# Side-chain changes in a nanobody designed against a Hirschia ThiamineS protein

Target, the ThiamineS protein from Hirschia (possibly a single domain of it): MTTILFFGKISDVIGSQITYKFSDSSLNVGQLRSQLSTIHECPELNDLTIRVSVNDELVAETDMVKPIDTIAFLSPFSGG

Starting binder, a 120-residue nanobody: QVQLQESGGGLVQAGGSLRLSCAASGSILYIINTGWYRQAPGKQRELLASIDPRGNEIYADSVKDRFTISRDNAKNTVYLQINSLKPEDTAVYYCNSVTKDDDGGRERYWGQGTQVTVSS

Computed backbone of the complex, before any changes:
Amino acid sequence: MTTILFFGKISDVIGSQITYKFSDSSLNVGQLRSQLSTIHECPELNDLTIRVSVNDELVAETDMVKPIDTIAFLSPFSGG
Amino acid sequence: QVQLQESGGGLVQAGGSLRLSCAASGSILYIINTGWYRQAPGKQRELLASIDPRGNEIYADSVKDRFTISRDNAKNTVYLQINSLKPEDTAVYYCNSVTKDDDGGRERYWGQGTQVTVSS
């Protein structure tokens, strides 16, 4: 099982982390983003200014993820 | 149109287990995810687990060690196994499915809910 982390404003909607269990099929960052936005009723997650890191490196939407990766969605914090 | 019917709730002692069922009918081939939520009196509805047609599973961190989602495609039914139940798990449990049509339109459907009551 894989822990996915959320930073910034998006964590107010989804929480700071969730647990994801991958199927045996391949998954890219864009597919993961779309799945999570639907499941959590969080269309804000589809805003591509929310960047994704895999093992502490920023990645593209077409990059693949694996169950052993550390995955984080990095949203802007609210300015005050 | 999708219709969802929950079953399997009831009264159970702390430490016990239940299996909740969500049977789907109607336009089921358009479903892109089905999930389980719960709502206790005076609290917001919360996502517990969800499953998609590819078998990917998502769990709220608070229940990941006690709850398991699964699917039986032959029966068009999604299950939630809820183990090691605590009094704080007392709530109405709802299933929910999202459909996506050919134009990308999405619709969300809720069941009527099933009550789970955990006595200490």

Residues are numbered sequentially along each chain, not by an antibody scheme. Nothing was measured in the laboratory; every structure and outcome was computed.

The site had two parts. The target's strand from Gln17 to Lys21, leading into a loop at Ser23, lay against the binder's CDR2. Beside it, a target helix bearing Gln35, Thr38 and Ile39, followed by Glu41, met all three CDRs and the framework. Each round changed the baseline, meaning the best binder so far.

Round 1. The sequence containing arginine 54 to asparagine, valine 98 to tyrosine and arginine 106 to histidine was predicted to bind much more loosely than the baseline. Arg54 in CDR2 had only grazed the target's Ser23 loop, while in CDR3 Val98 had packed against target Thr38 and Arg106 had hydrogen-bonded to it. Disturbing both Thr38 partners may have been costly, but no reliable complex emerged and no change was isolated.

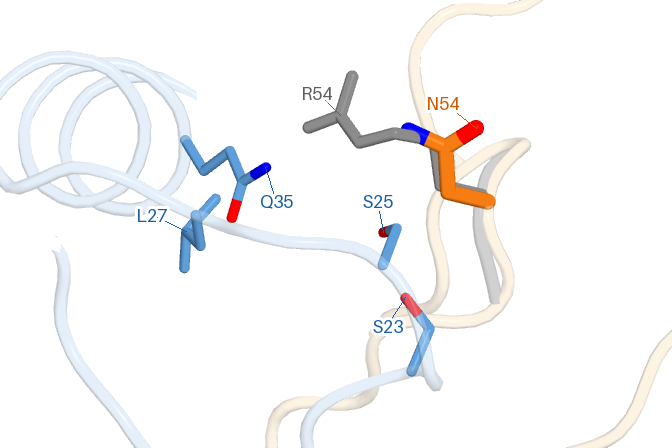
Arginine 54 to asparagine, overlaid on the baseline near Ser23, Ser25 and Leu27, with the old side chain gray, the new one orange and target residues blue. In every panel, a dashed line is a polar contact in that particular model; the text counts only contacts that most of the models share.

Round 2. Aspartate 52 to tyrosine, isoleucine 58 to valine and tyrosine 59 to isoleucine were assessed together, and the model fell far below the baseline. In CDR2, Asp52 had hydrogen-bonded to target Gln35, Ile58 had nestled against target Tyr20, Leu36 and Ile39, and Tyr59 had touched target Met1 while pairing backbones with Thr19. The variant's placement was uncertain, and the loss could not be apportioned.

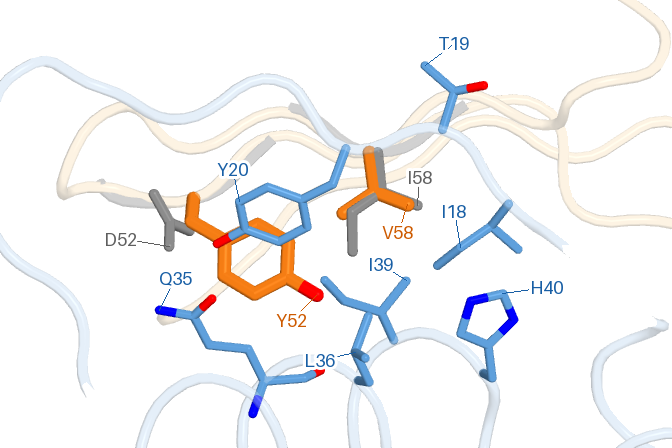
Isoleucine 58 to valine and aspartate 52 to tyrosine, overlaid near target Tyr20, Gln35 and Ile39.

Round 3. Asparagine 56 to threonine rendered the binder far less potent in prediction. This CDR2 asparagine had rested on target Tyr20 and hydrogen-bonded to both it and Ser23. Threonine is polar too, but shorter and branched, and probably could not reach the same partners; no dependable pose was found.

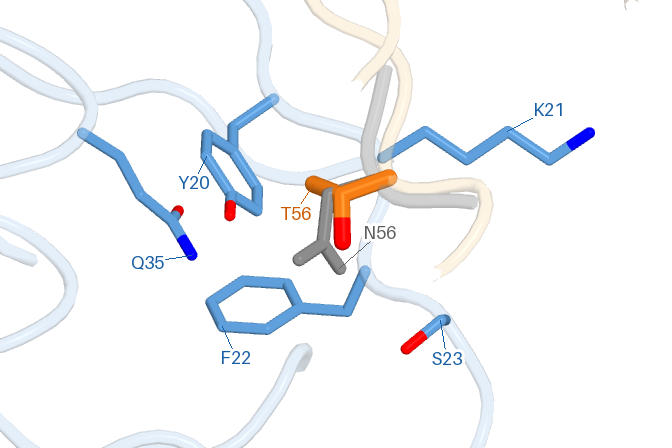
Asparagine 56 to threonine, overlaid near target Tyr20 and Ser23.

Round 4. With isoleucine 32 to leucine, the binder was predicted to hold the target much less firmly. Ile32 in CDR1 had merely brushed target Thr38, so its contacts did not explain why the complex became uncertain. The altered branching may have affected the loop's shape.

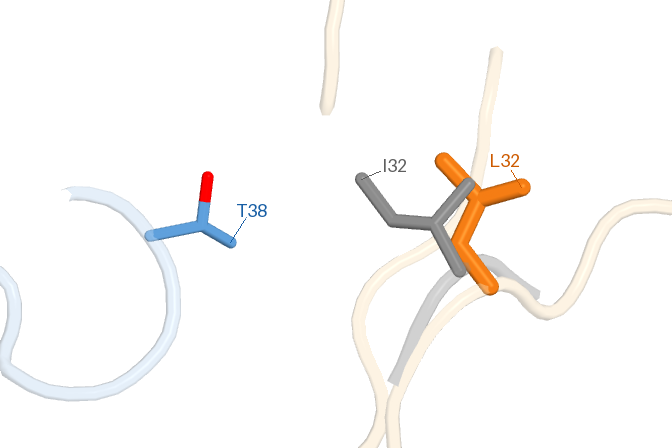
Isoleucine 32 to leucine, overlaid near target Thr38.

Round 5. In silico, aspartate 52 to glutamate lowered affinity sharply, leaving no convincing complex. The change kept the charge but added a methylene group, which may have pushed the carboxylate beyond its hydrogen-bonding position at target Gln35.

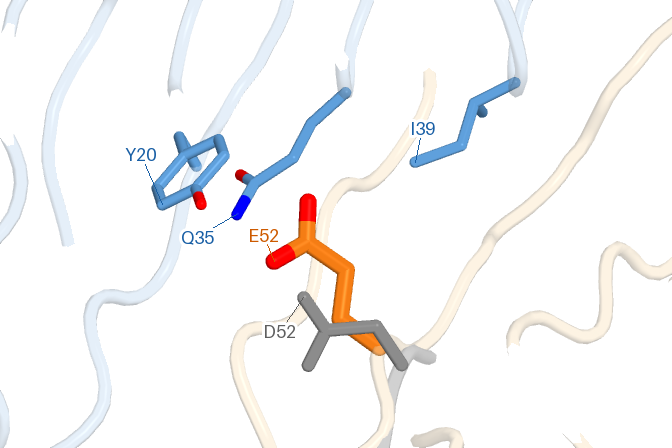
Aspartate 52 to glutamate, overlaid near target Tyr20, Gln35 and Ile39.

Round 6. Against the baseline, serine 50 to aspartate was predicted to leave a far poorer binder. Ser50 in CDR2 had sat against target Ile39. The variant could not be placed reliably, plausibly because a charged group pays heavily for shedding water beside a hydrocarbon side chain.

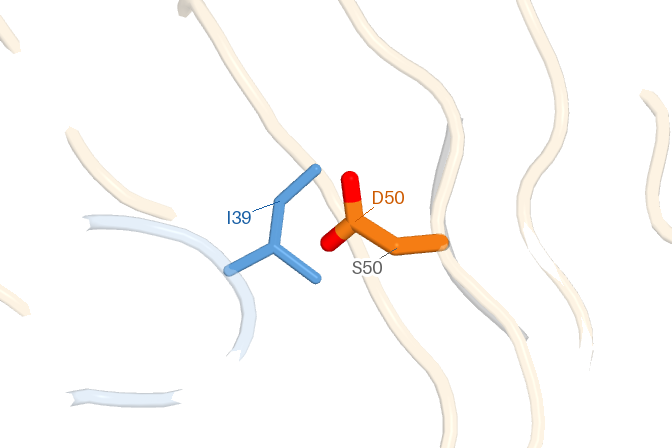
Serine 50 to aspartate, overlaid near target Ile39.

Round 7. The sequence containing asparagine 56 to aspartate bound much more loosely by computation, and its pose was unresolved. Aspartate has nearly the shape of asparagine, but is charged and lacks the amide's hydrogen-bond donor. Together with round 3, this suggested that target Tyr20 and Ser23 needed both the reach and the chemistry of the amide.

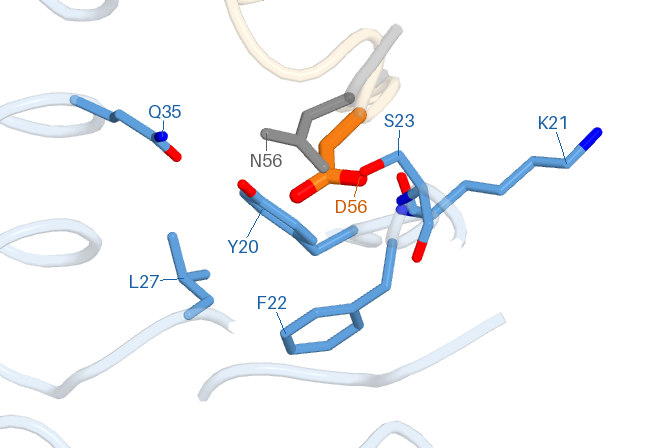
Asparagine 56 to aspartate, overlaid near target Tyr20 and Ser23.

Round 8. When arginine 108 to histidine was assessed, the modelled binder performed about like the baseline. Arg108 in CDR3 had formed a salt bridge with target Glu41 and a hydrogen bond to the Thr38 backbone; histidine retained only packing against Glu41. Other contacts shifted, perhaps compensating: binder Asn33 gained a bond to that backbone, while binder Tyr37 and Asp52 lost theirs to target Ile39 and Gln35. The salt bridge appeared dispensable, but the change was not kept.

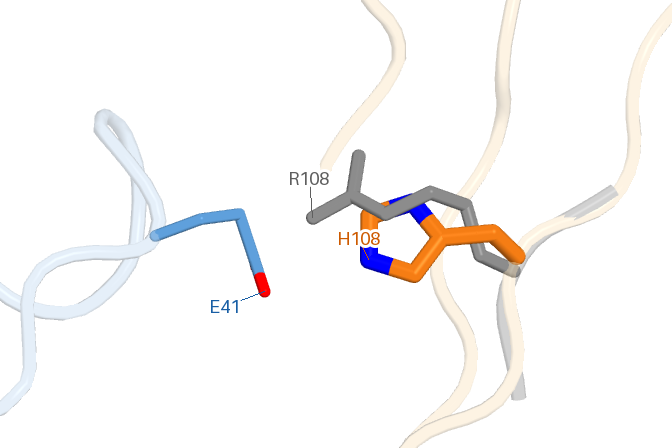
Arginine 108 to histidine beside target Glu41, with the old binder overlaid on the new pose.

Round 9. Isoleucine 58 to threonine made the binder much less potent in the model, with no trustworthy pose. Threonine would put a hydroxyl into the largely nonpolar patch of target Tyr20, Leu36 and Ile39, probably a poor exchange for hydrocarbon packing.

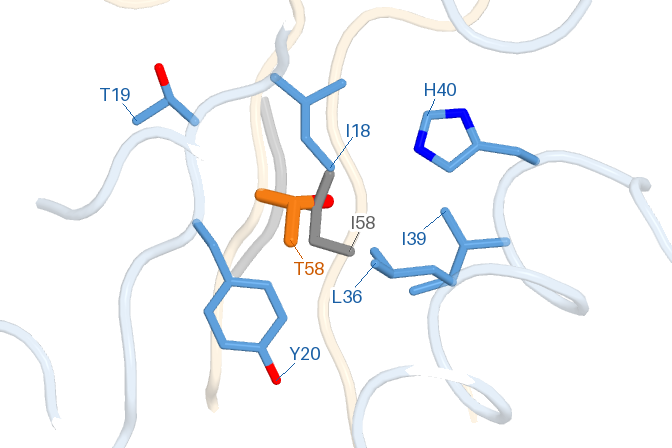
Isoleucine 58 to threonine, overlaid near target Tyr20, Leu36 and Ile39.

Round 10. With asparagine 33 to histidine, the binder was predicted to hold the target more firmly. Asn33 in CDR1 had packed only against target Ile39, whereas the imidazole ring spanned Gln35, Thr38 and Ile39. A flat, polar ring seemed to suit this partly polar helix face, even though binder Arg108 lost its salt bridge to Glu41. This variant became the baseline.

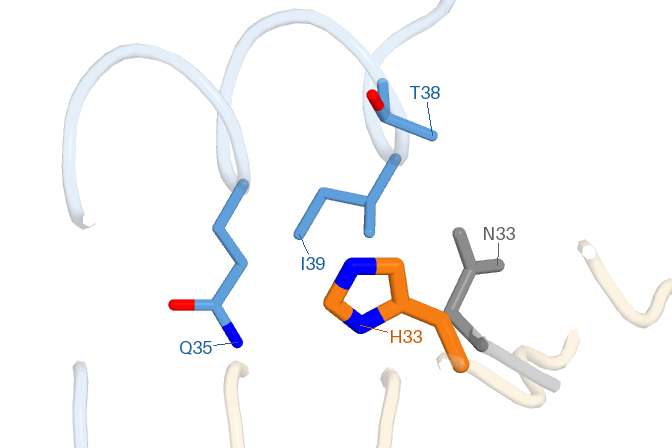
Asparagine 33 to histidine, with target Gln35, Thr38 and Ile39.

Round 11. In silico, arginine 54 to tyrosine, asparagine 56 to serine and arginine 108 to asparagine together lowered affinity greatly. In the baseline, the Arg54 backbone and Asn56 hydrogen-bonded to target Ser23, and Arg108 met target Thr38 and Glu41. No credible complex remained. Earlier rounds made the loss of Asn56 a suspect, although it was not isolated here.

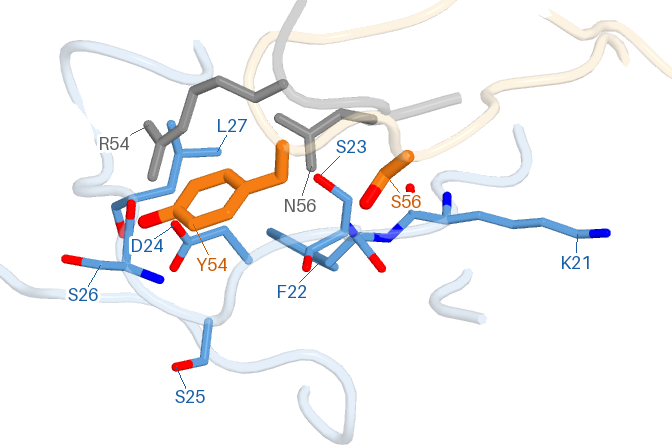
Arginine 54 to tyrosine and asparagine 56 to serine, overlaid near target Ser23 and Ser25.

Round 12. Against the baseline, isoleucine 58 to valine was predicted to give a much poorer binder, whose position was uncertain. Ile58 now packed against target Tyr20, Gln35 and Ile39. Valine is also nonpolar but one carbon smaller, and may have underfilled the space in this particular sequence.

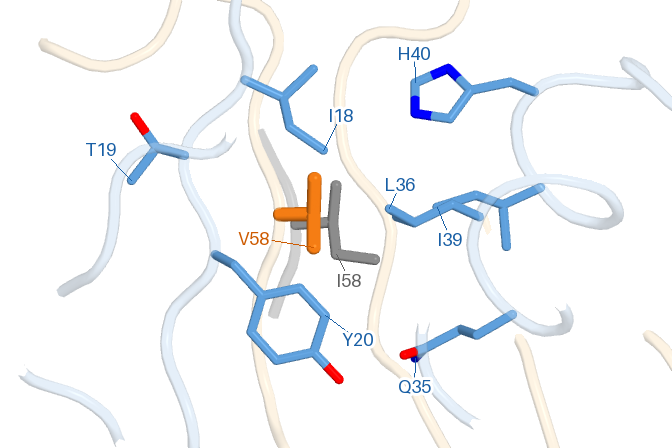
Isoleucine 58 to valine, overlaid near target Tyr20, Gln35 and Ile39.

Round 13. The sequence containing proline 53 to serine was computed to bind far more loosely and had no settled pose. Pro53 made no persistent target contact, so any explanation was indirect. Proline restricts the backbone and may have held CDR2 in shape.

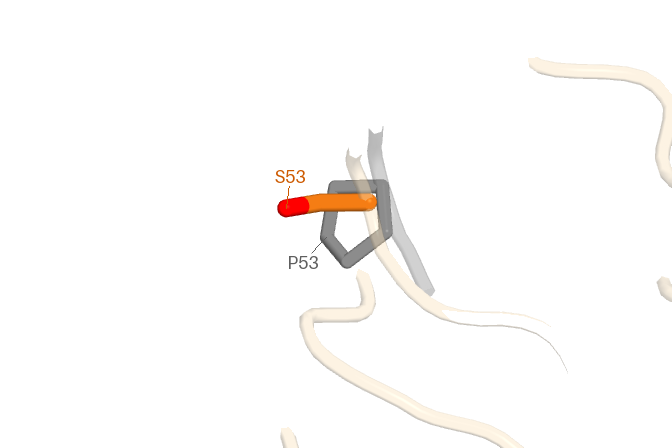
Proline 53 to serine, overlaid on the baseline, with no target residue close enough to draw.

Round 14. Arginine 54 to asparagine, isoleucine 58 to valine and valine 98 to tyrosine were assessed together, and the predicted binder greatly underperformed the baseline. These positions had faced the target's Ser23 loop, Tyr20–Ile39 patch and Thr38, respectively. No reliable complex formed, as with valine 58 alone, so the other changes could not be judged.

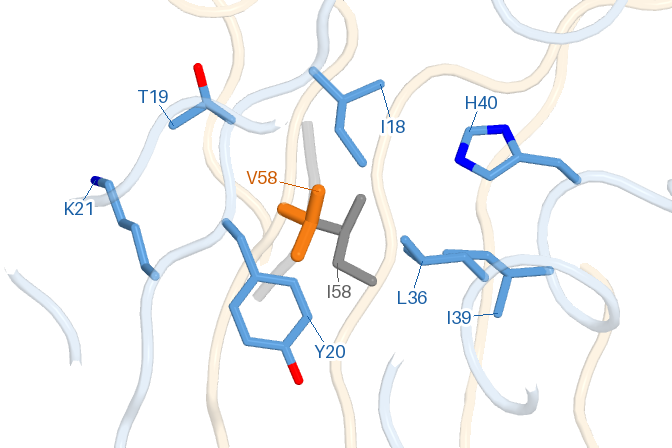
Isoleucine 58 to valine, overlaid near target Tyr20, Leu36 and Ile39.

Round 15. Leucine 29 to aspartate, arginine 54 to asparagine and isoleucine 58 to valine rendered the binder far more potent in prediction. Asn54 preserved the backbone hydrogen bond to target Ser23 and added packing against Ser25. Val58 still met target Tyr20 and Ile39, but not Gln35. Position 29 in CDR1 had no lasting target contact before or after. These modest differences did not explain the size of the gain, especially as round 14 shared two of the changes. The credit belonged to the combination, which became the baseline.

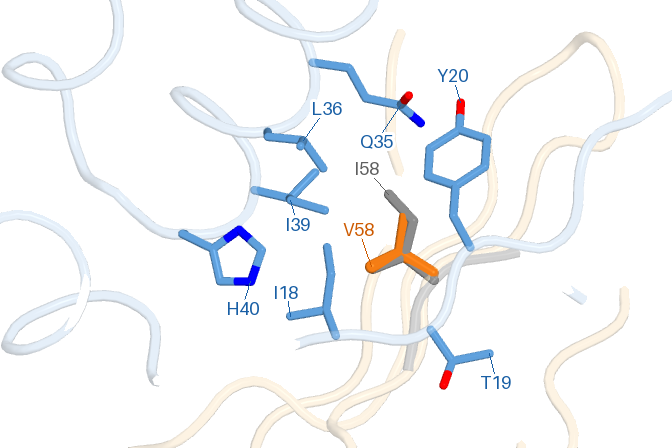
Isoleucine 58 to valine, with target Tyr20, Gln35 and Ile39.

Round 16. With histidine 33 to phenylalanine, the modelled binder held the target much less firmly. Phenylalanine packed against the same target residues, Gln35, Thr38 and Ile39, so the contacts did not account for the loss. Histidine's smaller size or polar nitrogens may have suited the helix better.

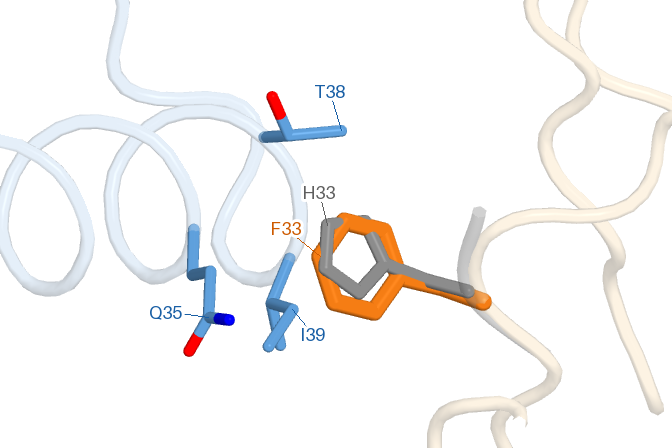
Histidine 33 to phenylalanine, with target Gln35, Thr38 and Ile39.

Round 17. In silico, histidine 33 to phenylalanine, valine 98 to tyrosine and arginine 106 to histidine lowered affinity steeply, and the complex was poorly defined. All three original residues had touched target Thr38, with Arg106 also hydrogen-bonding to Ser34. Crowding along the helix was possible, but phenylalanine 33 had already been damaging alone.

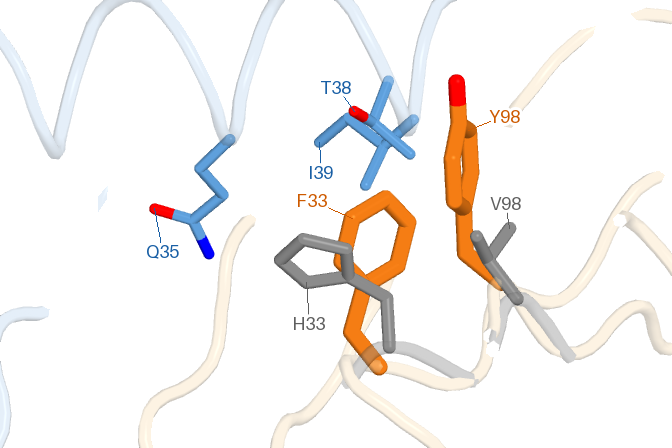
Histidine 33 to phenylalanine and valine 98 to tyrosine, overlaid near target Gln35, Thr38 and Ile39.

The best design came from round 15 and carried Asp29, His33, Asn54 and Val58. It was predicted to bind far better than the starting nanobody, through a confidently modelled interface.

Final sequence: QVQLQESGGGLVQAGGSLRLSCAASGSIDYIIHTGWYRQAPGKQRELLASIDPNGNEVYADSVKDRFTISRDNAKNTVYLQINSLKPEDTAVYYCNSVTKDDDGGRERYWGQGTQVTVSS

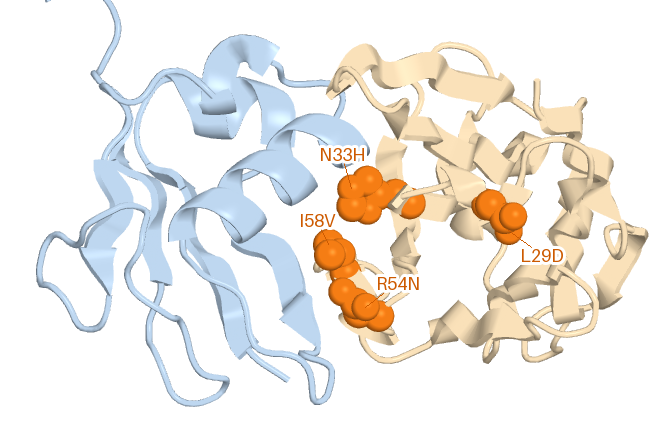
The final complex, with the target pale blue, the binder pale orange and the changed side chains as orange spheres.

Along the target's strand and loop, the predictions favored backbone pairing of binder Glu57 and Tyr59 with target Lys21 and Thr19, and a neutral amide at binder position 56 against target Tyr20 and Ser23. Position 58 called for a branched nonpolar residue between target Tyr20 and Ile39, with valine favored only alongside Asp29 and Asn54.

On the target's helix, they favored histidine at binder position 33 and a small, uncharged residue at 50, joining framework Tyr37 and Leu47 around target Ile39. Binder Val98 and Arg106 remained at target Thr38, although neither was tested alone. Target Glu41, finally paired with binder Arg45, did not appear to need a charge at position 108.

The predictions argued against phenylalanine at binder position 33, aspartate at 50, glutamate at 52, threonine or aspartate at 56, and threonine at 58. They also favored retaining binder Ile32 and Pro53, which mattered despite having little or no contact with the target.